Client: What surface does this minibinder cover on its target, a PucR family transcriptional regulator from Paenibacillus?

Target: MRRLWQRFAQEDKSGELQQTLQAYYEENGEQRRIAERLAIHRNTLRYRLQRIHEATGKDPKHFRDLYTLMTARWLSALGDKENGSSV

Starting binder: SEEKRRKLRELKSYRSGFRRELKGAQDIMKIVPKGSRLFNILSSLEAELKQFIKFVSYQIDNI

In silico complex, binder last:
């Protein structure tokens, strides 16, 4: 999971896909609200969700895949904290 | 529809599991020293489980 997230993050150099995934999660999958929050058109959101799917093999519109992606992000963030100056 | 009912059962199953894990994490946090590495990990997990429960509950309510 952590390597899946790290590879995805490396491919997402602008951070646009990560921002889109975060908005998807926080807006409960409501695509109109996500597009409004990101100030993008509905078609751009659909394209970015497709890019996430292609980069990760996971489709955020399916809850099991969203859960895998968010868990991978959480595990990656946990590992980054362990690499800090403490412990 | 049967697809909708199957999706609803799946979402409810996830939510039930998340609620059990959340309760477990919260119970352990009660007996772990505040500020310890284990407490901080469990606190982070608690936050993620709450967000998953929120997401799934929204999907169930709007299915």
């Amino acid at each position: 999971m952590r390597r899946l997230w790290q590879r995805f993050a490396q491919e997402d150099k602008s951070g646009e896909l990560q921002q889109t995934l975060q908005a998807y999660y926080e807006e409960n999958g409501e695509q109109r609200r996500i597009a409004e929050r990101l100030a993008i058109h509905r078609n751009t959101l659909r394209y970015r969700l497709q890019r996430i799917h292609e980069a990760t093999g996971k489709d955020p519109k399916h809850f099991r895949d969203l859960y895998t992606l968010m868990t991978a992000r959480w595990l990656s963030a946990l590992g980054d904290k362990e690499n800090g100056s403490s412990v | 529809s049967e697809e909708k009912r199957r999706k609803l059962r799946e979402l409810k199953s996830y939510r039930s599991g998340f609620r059990r894990e959340l309760k477990g994490a919260q119970d352990i946090m009660k007996i772990v020293p505040k500020g310890s590495r284990l407490f901080n990990i469990l606190s982070s997990l608690e936050a993620e489980l709450k967000q998953f429960i929120k997401f799934v509950s929204y999907q169930i309510d709007n299915i």

Consultant: It covers a mostly helical patch, rich in aromatic side chains and bordered by a polar loop. The structures, and every verdict on whether a change helps, harms or maintains binding, come from computation rather than measurement.

Client: How does the first round go, with binder changes F52L and Y58F?

Consultant: The pair badly underperforms the start in silico. In the binder's second helix, F52 rests against target Y25, F63, Y67 and M70, while Y58 hydrogen-bonds to target E30. The changes remove a ring and a hydroxyl, and no reliable binding arrangement emerges. Either loss could be responsible.

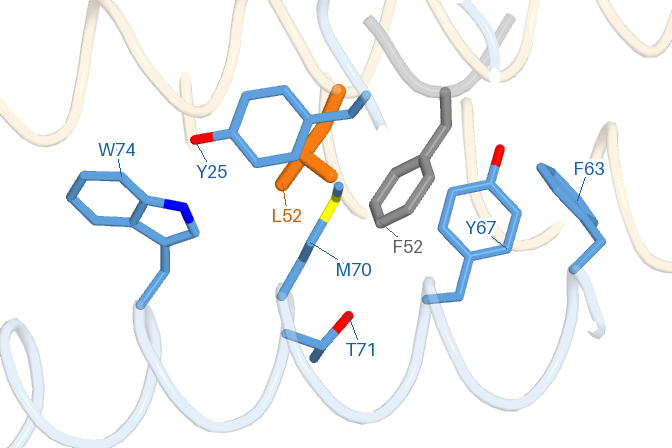
F52L near target Y25, F63, Y67 and M70, with the old side chain gray, the new orange and target residues blue. Dashes in these pictures mark polar contacts in a single prediction; the discussion ignores those that don't recur across predictions.

Client: What about Q51R?

Consultant: It outperforms the start in silico and becomes the parent sequence, the design that further changes build on. Q51 hydrogen-bonds to the backbone of target Y25. Arginine keeps that bond and adds others to the target's E26 backbone and N28, probably thanks to its longer reach and extra donors.

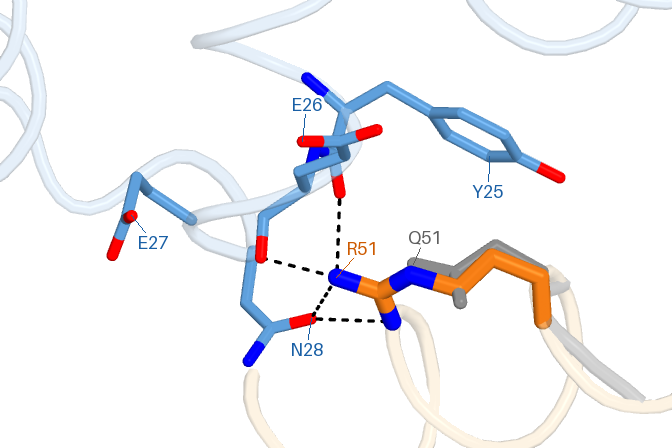
Q51R beside target Y25, E26 and N28.

Client: And F18L, in the first helix?

Consultant: In silico, it underperforms the parent sequence by a wide margin. Phenylalanine touches target F63 and Y67, whereas leucine reaches only Y67, which may leave a gap in this setting.

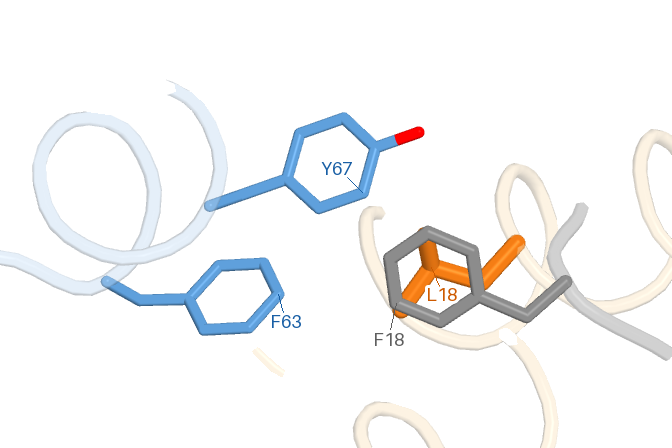
F18L with target F63 and Y67.

Client: What comes of L45M, F52I and F55Y together?

Consultant: They underperform severely in silico. Binder L45 lies against target W74, F52 covers the aromatic patch, and F55 nestles among target Y24, Y25, N28, G29, F63 and L66. The variant cannot be placed with confidence, and no single change can be blamed.

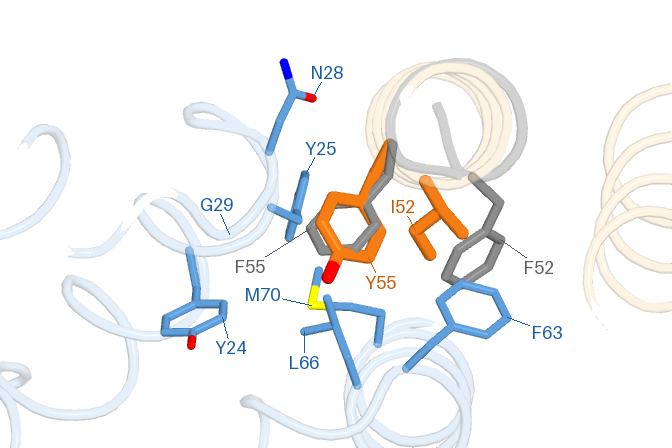
F55Y and F52I among target Y24, Y25, F63 and M70.

Client: How does V56Y fare?

Consultant: This change greatly underperforms in silico. Valine sits against target F63, and with tyrosine no dependable complex is predicted. A large, rigid ring may not fit there.

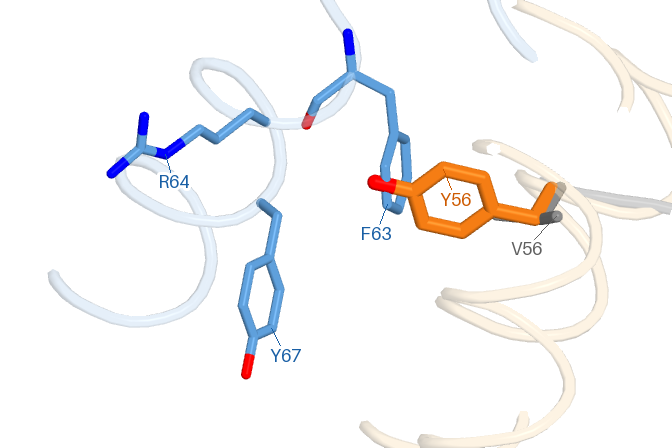
V56Y laid onto the earlier design's pose, near target F63, R64 and Y67.

Client: And R51E, F55V and V56F?

Consultant: The trio underperforms heavily in silico, leaving the binder's placement uncertain. Glutamate lacks arginine's donors for the target backbone, valine offers less bulk at 55, and phenylalanine may crowd target F63. Any of these could contribute.

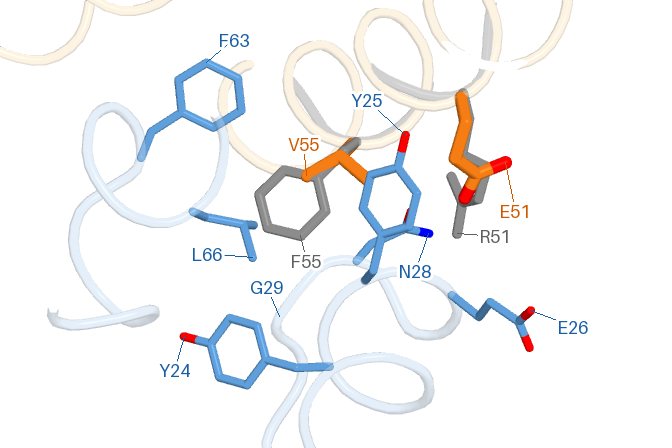
F55V and R51E laid onto the earlier design's pose, near target Y25, E26, N28 and F63.

Client: What happens with L45Y, E48M and V56L?

Consultant: This set outperforms the parent sequence in silico, and all three changes carry forward. Y45 and M48 still meet target W74, and L56 still meets target F63. Gone are E48's hydrogen bond to target Y25 and the contacts of binder L11 and Y14 with target F63 and Y67, respectively. Better nonpolar packing may outweigh those losses, though the credit cannot be divided.

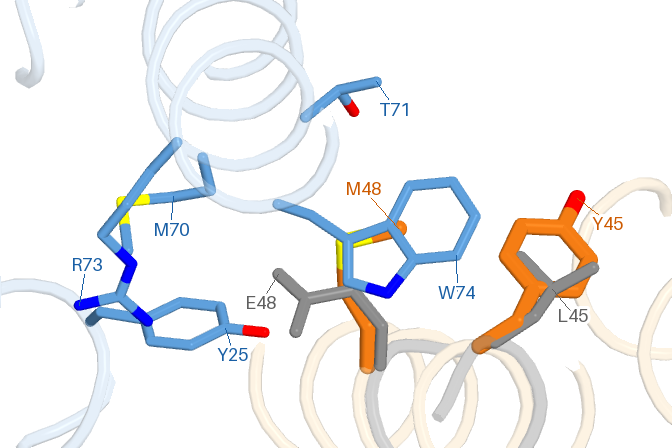
E48M and L45Y near target Y25, M70 and W74.

Client: What does F52A do?

Consultant: It underperforms the new parent sequence drastically in silico, with no trustworthy complex. A methyl group presumably cannot fill the space the ring occupies among target Y25, F63, Y67 and M70.

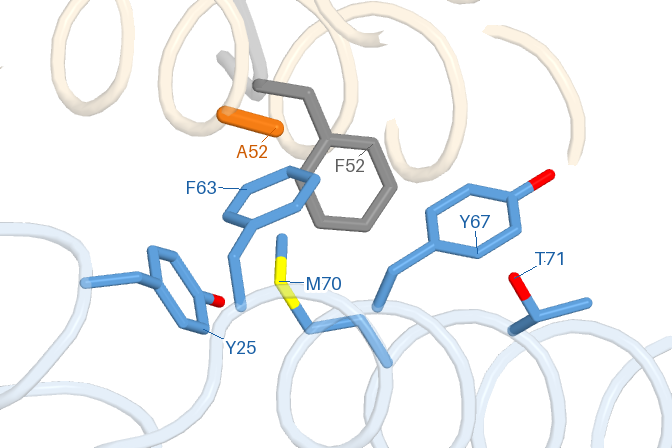
F52A facing target Y25, F63, Y67 and M70.

Client: How about P33S with I41K?

Consultant: In silico, the combination underperforms. Binder loop position 33 has no lasting target contact either way. At 41, lysine keeps target L78 but trades W74 for a salt bridge to E82. That may be a poor exchange, or the loop may miss proline's rigidity.

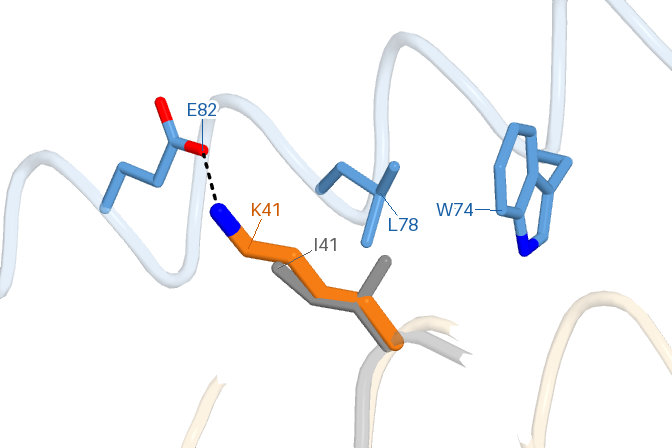
I41K beside target W74, L78 and E82.

Client: And S44A, R51K and F55H?

Consultant: They underperform by a long way in silico, and the binder finds no convincing position. Alanine cannot make S44's hydrogen bond to target W74, lysine has fewer donors than arginine, and histidine is more polar than phenylalanine. Their effects cannot be separated.

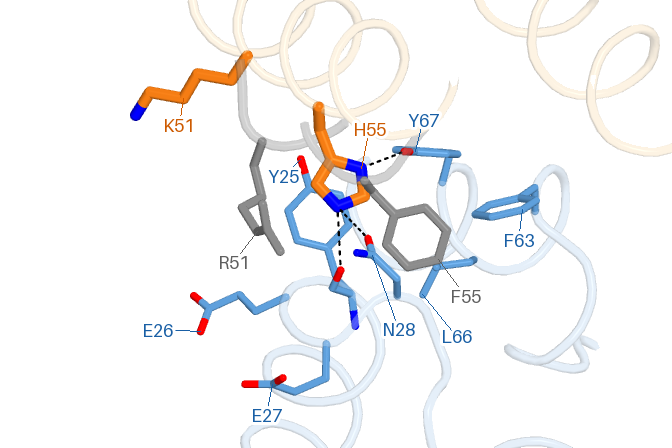
F55H and R51K near target Y25, E26, N28 and F63.

Client: What about N40E?

Consultant: It roughly matches the parent sequence in silico and is not kept. Neither side chain consistently touches the target from this second-helix position, which probably explains the tie.

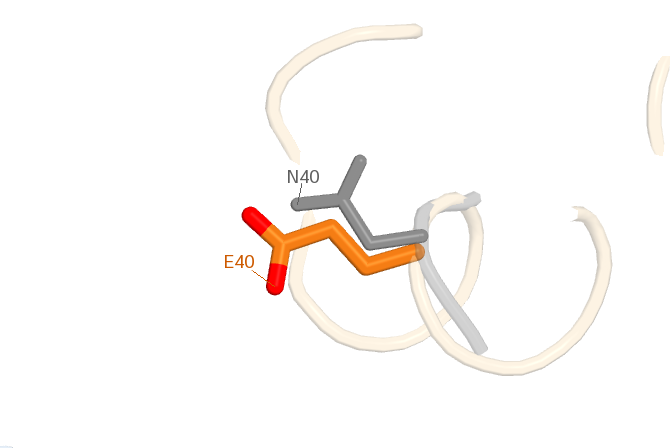
N40E, with no target residue close enough to draw.

Client: How does I41K do alongside F52L?

Consultant: That pairing underperforms sharply in silico. K41 again exchanges target W74 for the E82 salt bridge, and L52 loses target M70. Binder M48 gains a backbone hydrogen bond to target Y25, apparently too little to offset the thinner packing.

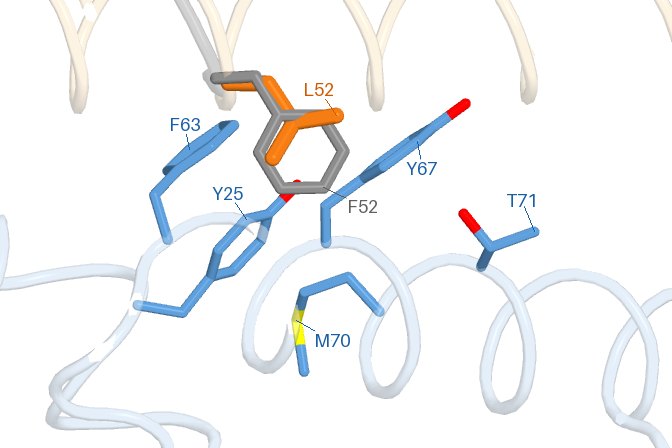
F52L with target Y25, F63, Y67 and M70.

Client: And a round with E10L, S44I and F52Y?

Consultant: The result strongly underperforms in silico, without a credible bound arrangement. Binder E10 has no stable target contact to lose, but I44 gives up the hydrogen bond to target W74, and Y52 brings a hydroxyl to a largely nonpolar site. The cause remains unresolved.

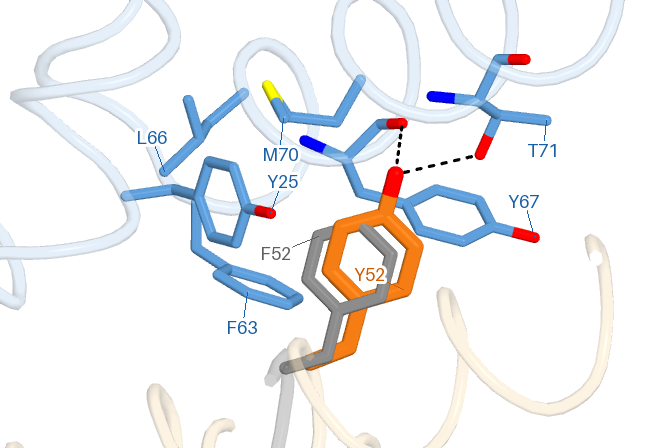
F52Y among target Y25, F63, Y67 and M70.

Client: What about F18L and F52L together?

Consultant: Together they outperform the parent sequence in silico, and both are retained. L18 touches target F63 and Y67. L52 keeps target Y25, F63 and Y67 but loses M70, while binder M48 gains target M70 and T71. Both leucines appear in earlier losing rounds, with different neighbours, so the side chains may be repacking as a group, with methionine covering what the ring vacates.

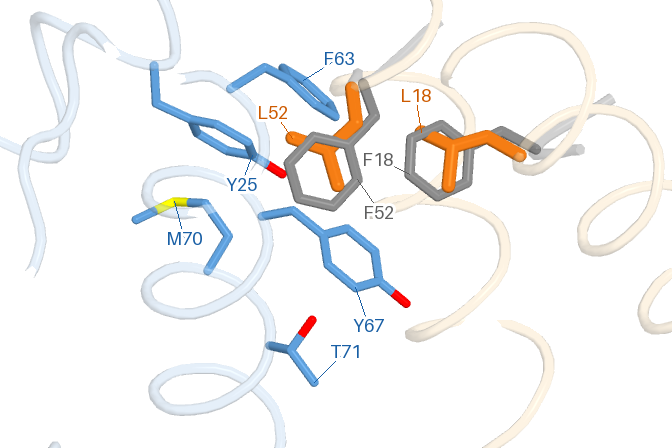
F52L and F18L against target Y25, F63, Y67 and M70.

Client: How do R37I and S44T compare?

Consultant: They come out about level in silico, so the parent sequence stays. Threonine preserves the hydrogen bond to target W74, while isoleucine drops R37's salt bridge to target E82, suggesting that bridge adds little.

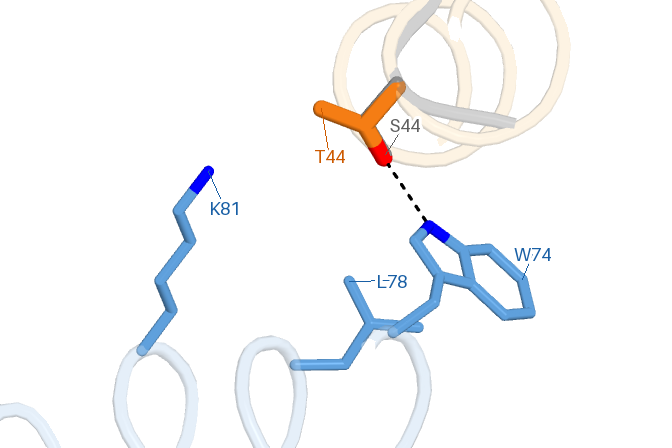
S44T near target W74, L78 and K81.

Client: And S44H with Y45M?

Consultant: This variant underperforms substantially in silico. H44 touches target V87 instead of hydrogen-bonding to W74. M45 still meets target W74, but binder M48 loses target T71. Either change could be disturbing the fit around the tryptophan.

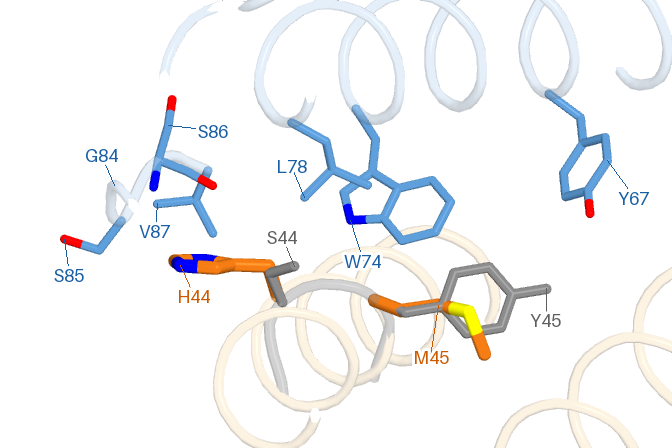
S44H and Y45M near target W74, L78 and V87.

Client: What follows from L18F, M48E and F55W?

Consultant: In silico they underperform dramatically, and no reliable complex forms. Two restore starting residues, one putting a charge where M48 meets target M70, T71 and W74. Tryptophan may also be too bulky at 55, but its effect is not isolated.

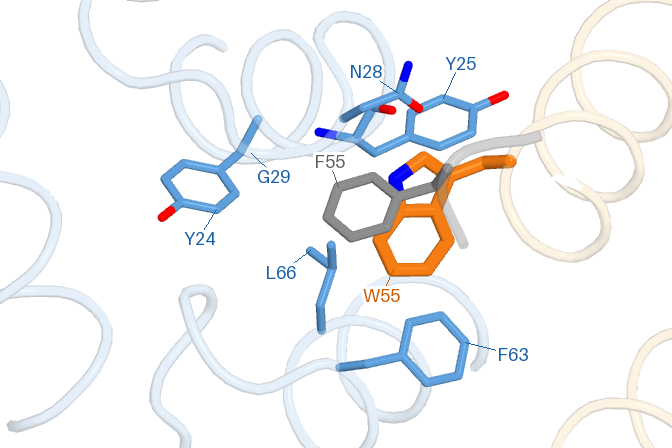
F55W among target Y24, Y25, N28 and F63.

Client: How does Y14V turn out?

Consultant: It underperforms the parent sequence in silico. Valine still touches target F63, and binder E10 gains a salt bridge to target R64, so the contacts do not explain the decline.

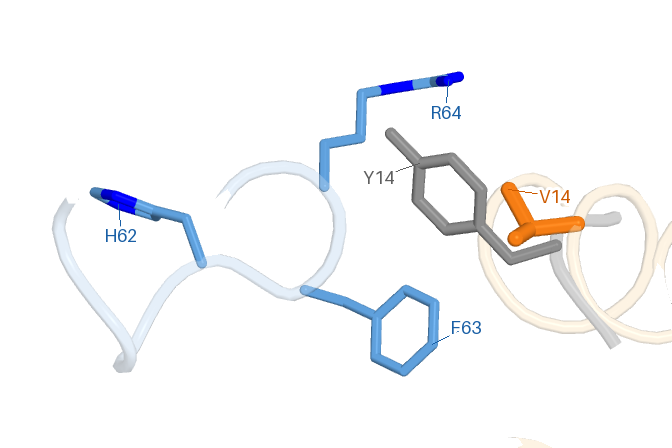
Y14V beside target H62, F63 and R64.

Client: Which design is best overall?

Consultant: The one carrying F18L, L45Y, E48M, Q51R, F52L and V56L. It far outperforms the start in silico, with a confidently predicted interface.

Its sequence is: SEEKRRKLRELKSYRSGLRRELKGAQDIMKIVPKGSRLFNILSSYEAMLKRLIKFLSYQIDNI

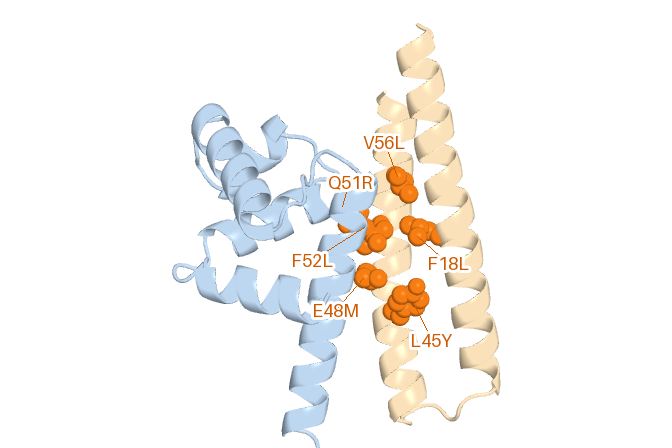
The whole final complex, with the target pale blue, the binder pale orange and side chains that differ from the start as orange spheres.

Client: So what does this target want from a binder?

Consultant: The predictions favor a fitted nonpolar surface over target Y25, F63, Y67 and M70: leucines at binder 18, 52 and 56 with methionine at 48, best treated as a set. They also favor tyrosine over valine at 14, and arginine at 51 for hydrogen bonds to the target's backbone and N28. Phenylalanine seems preferred at 55, although every replacement comes with other changes. Around target W74, they favor isoleucine at 41, tyrosine at 45 and a small hydroxyl side chain at 44, again judging from combined changes.

They disfavor alanine at 52, a bulky ring at 56, and shrinking 18 without regard to its neighbours. Salt bridges to target E82 or R64 show no clear predicted benefit, so they are a poor reason to give up packing.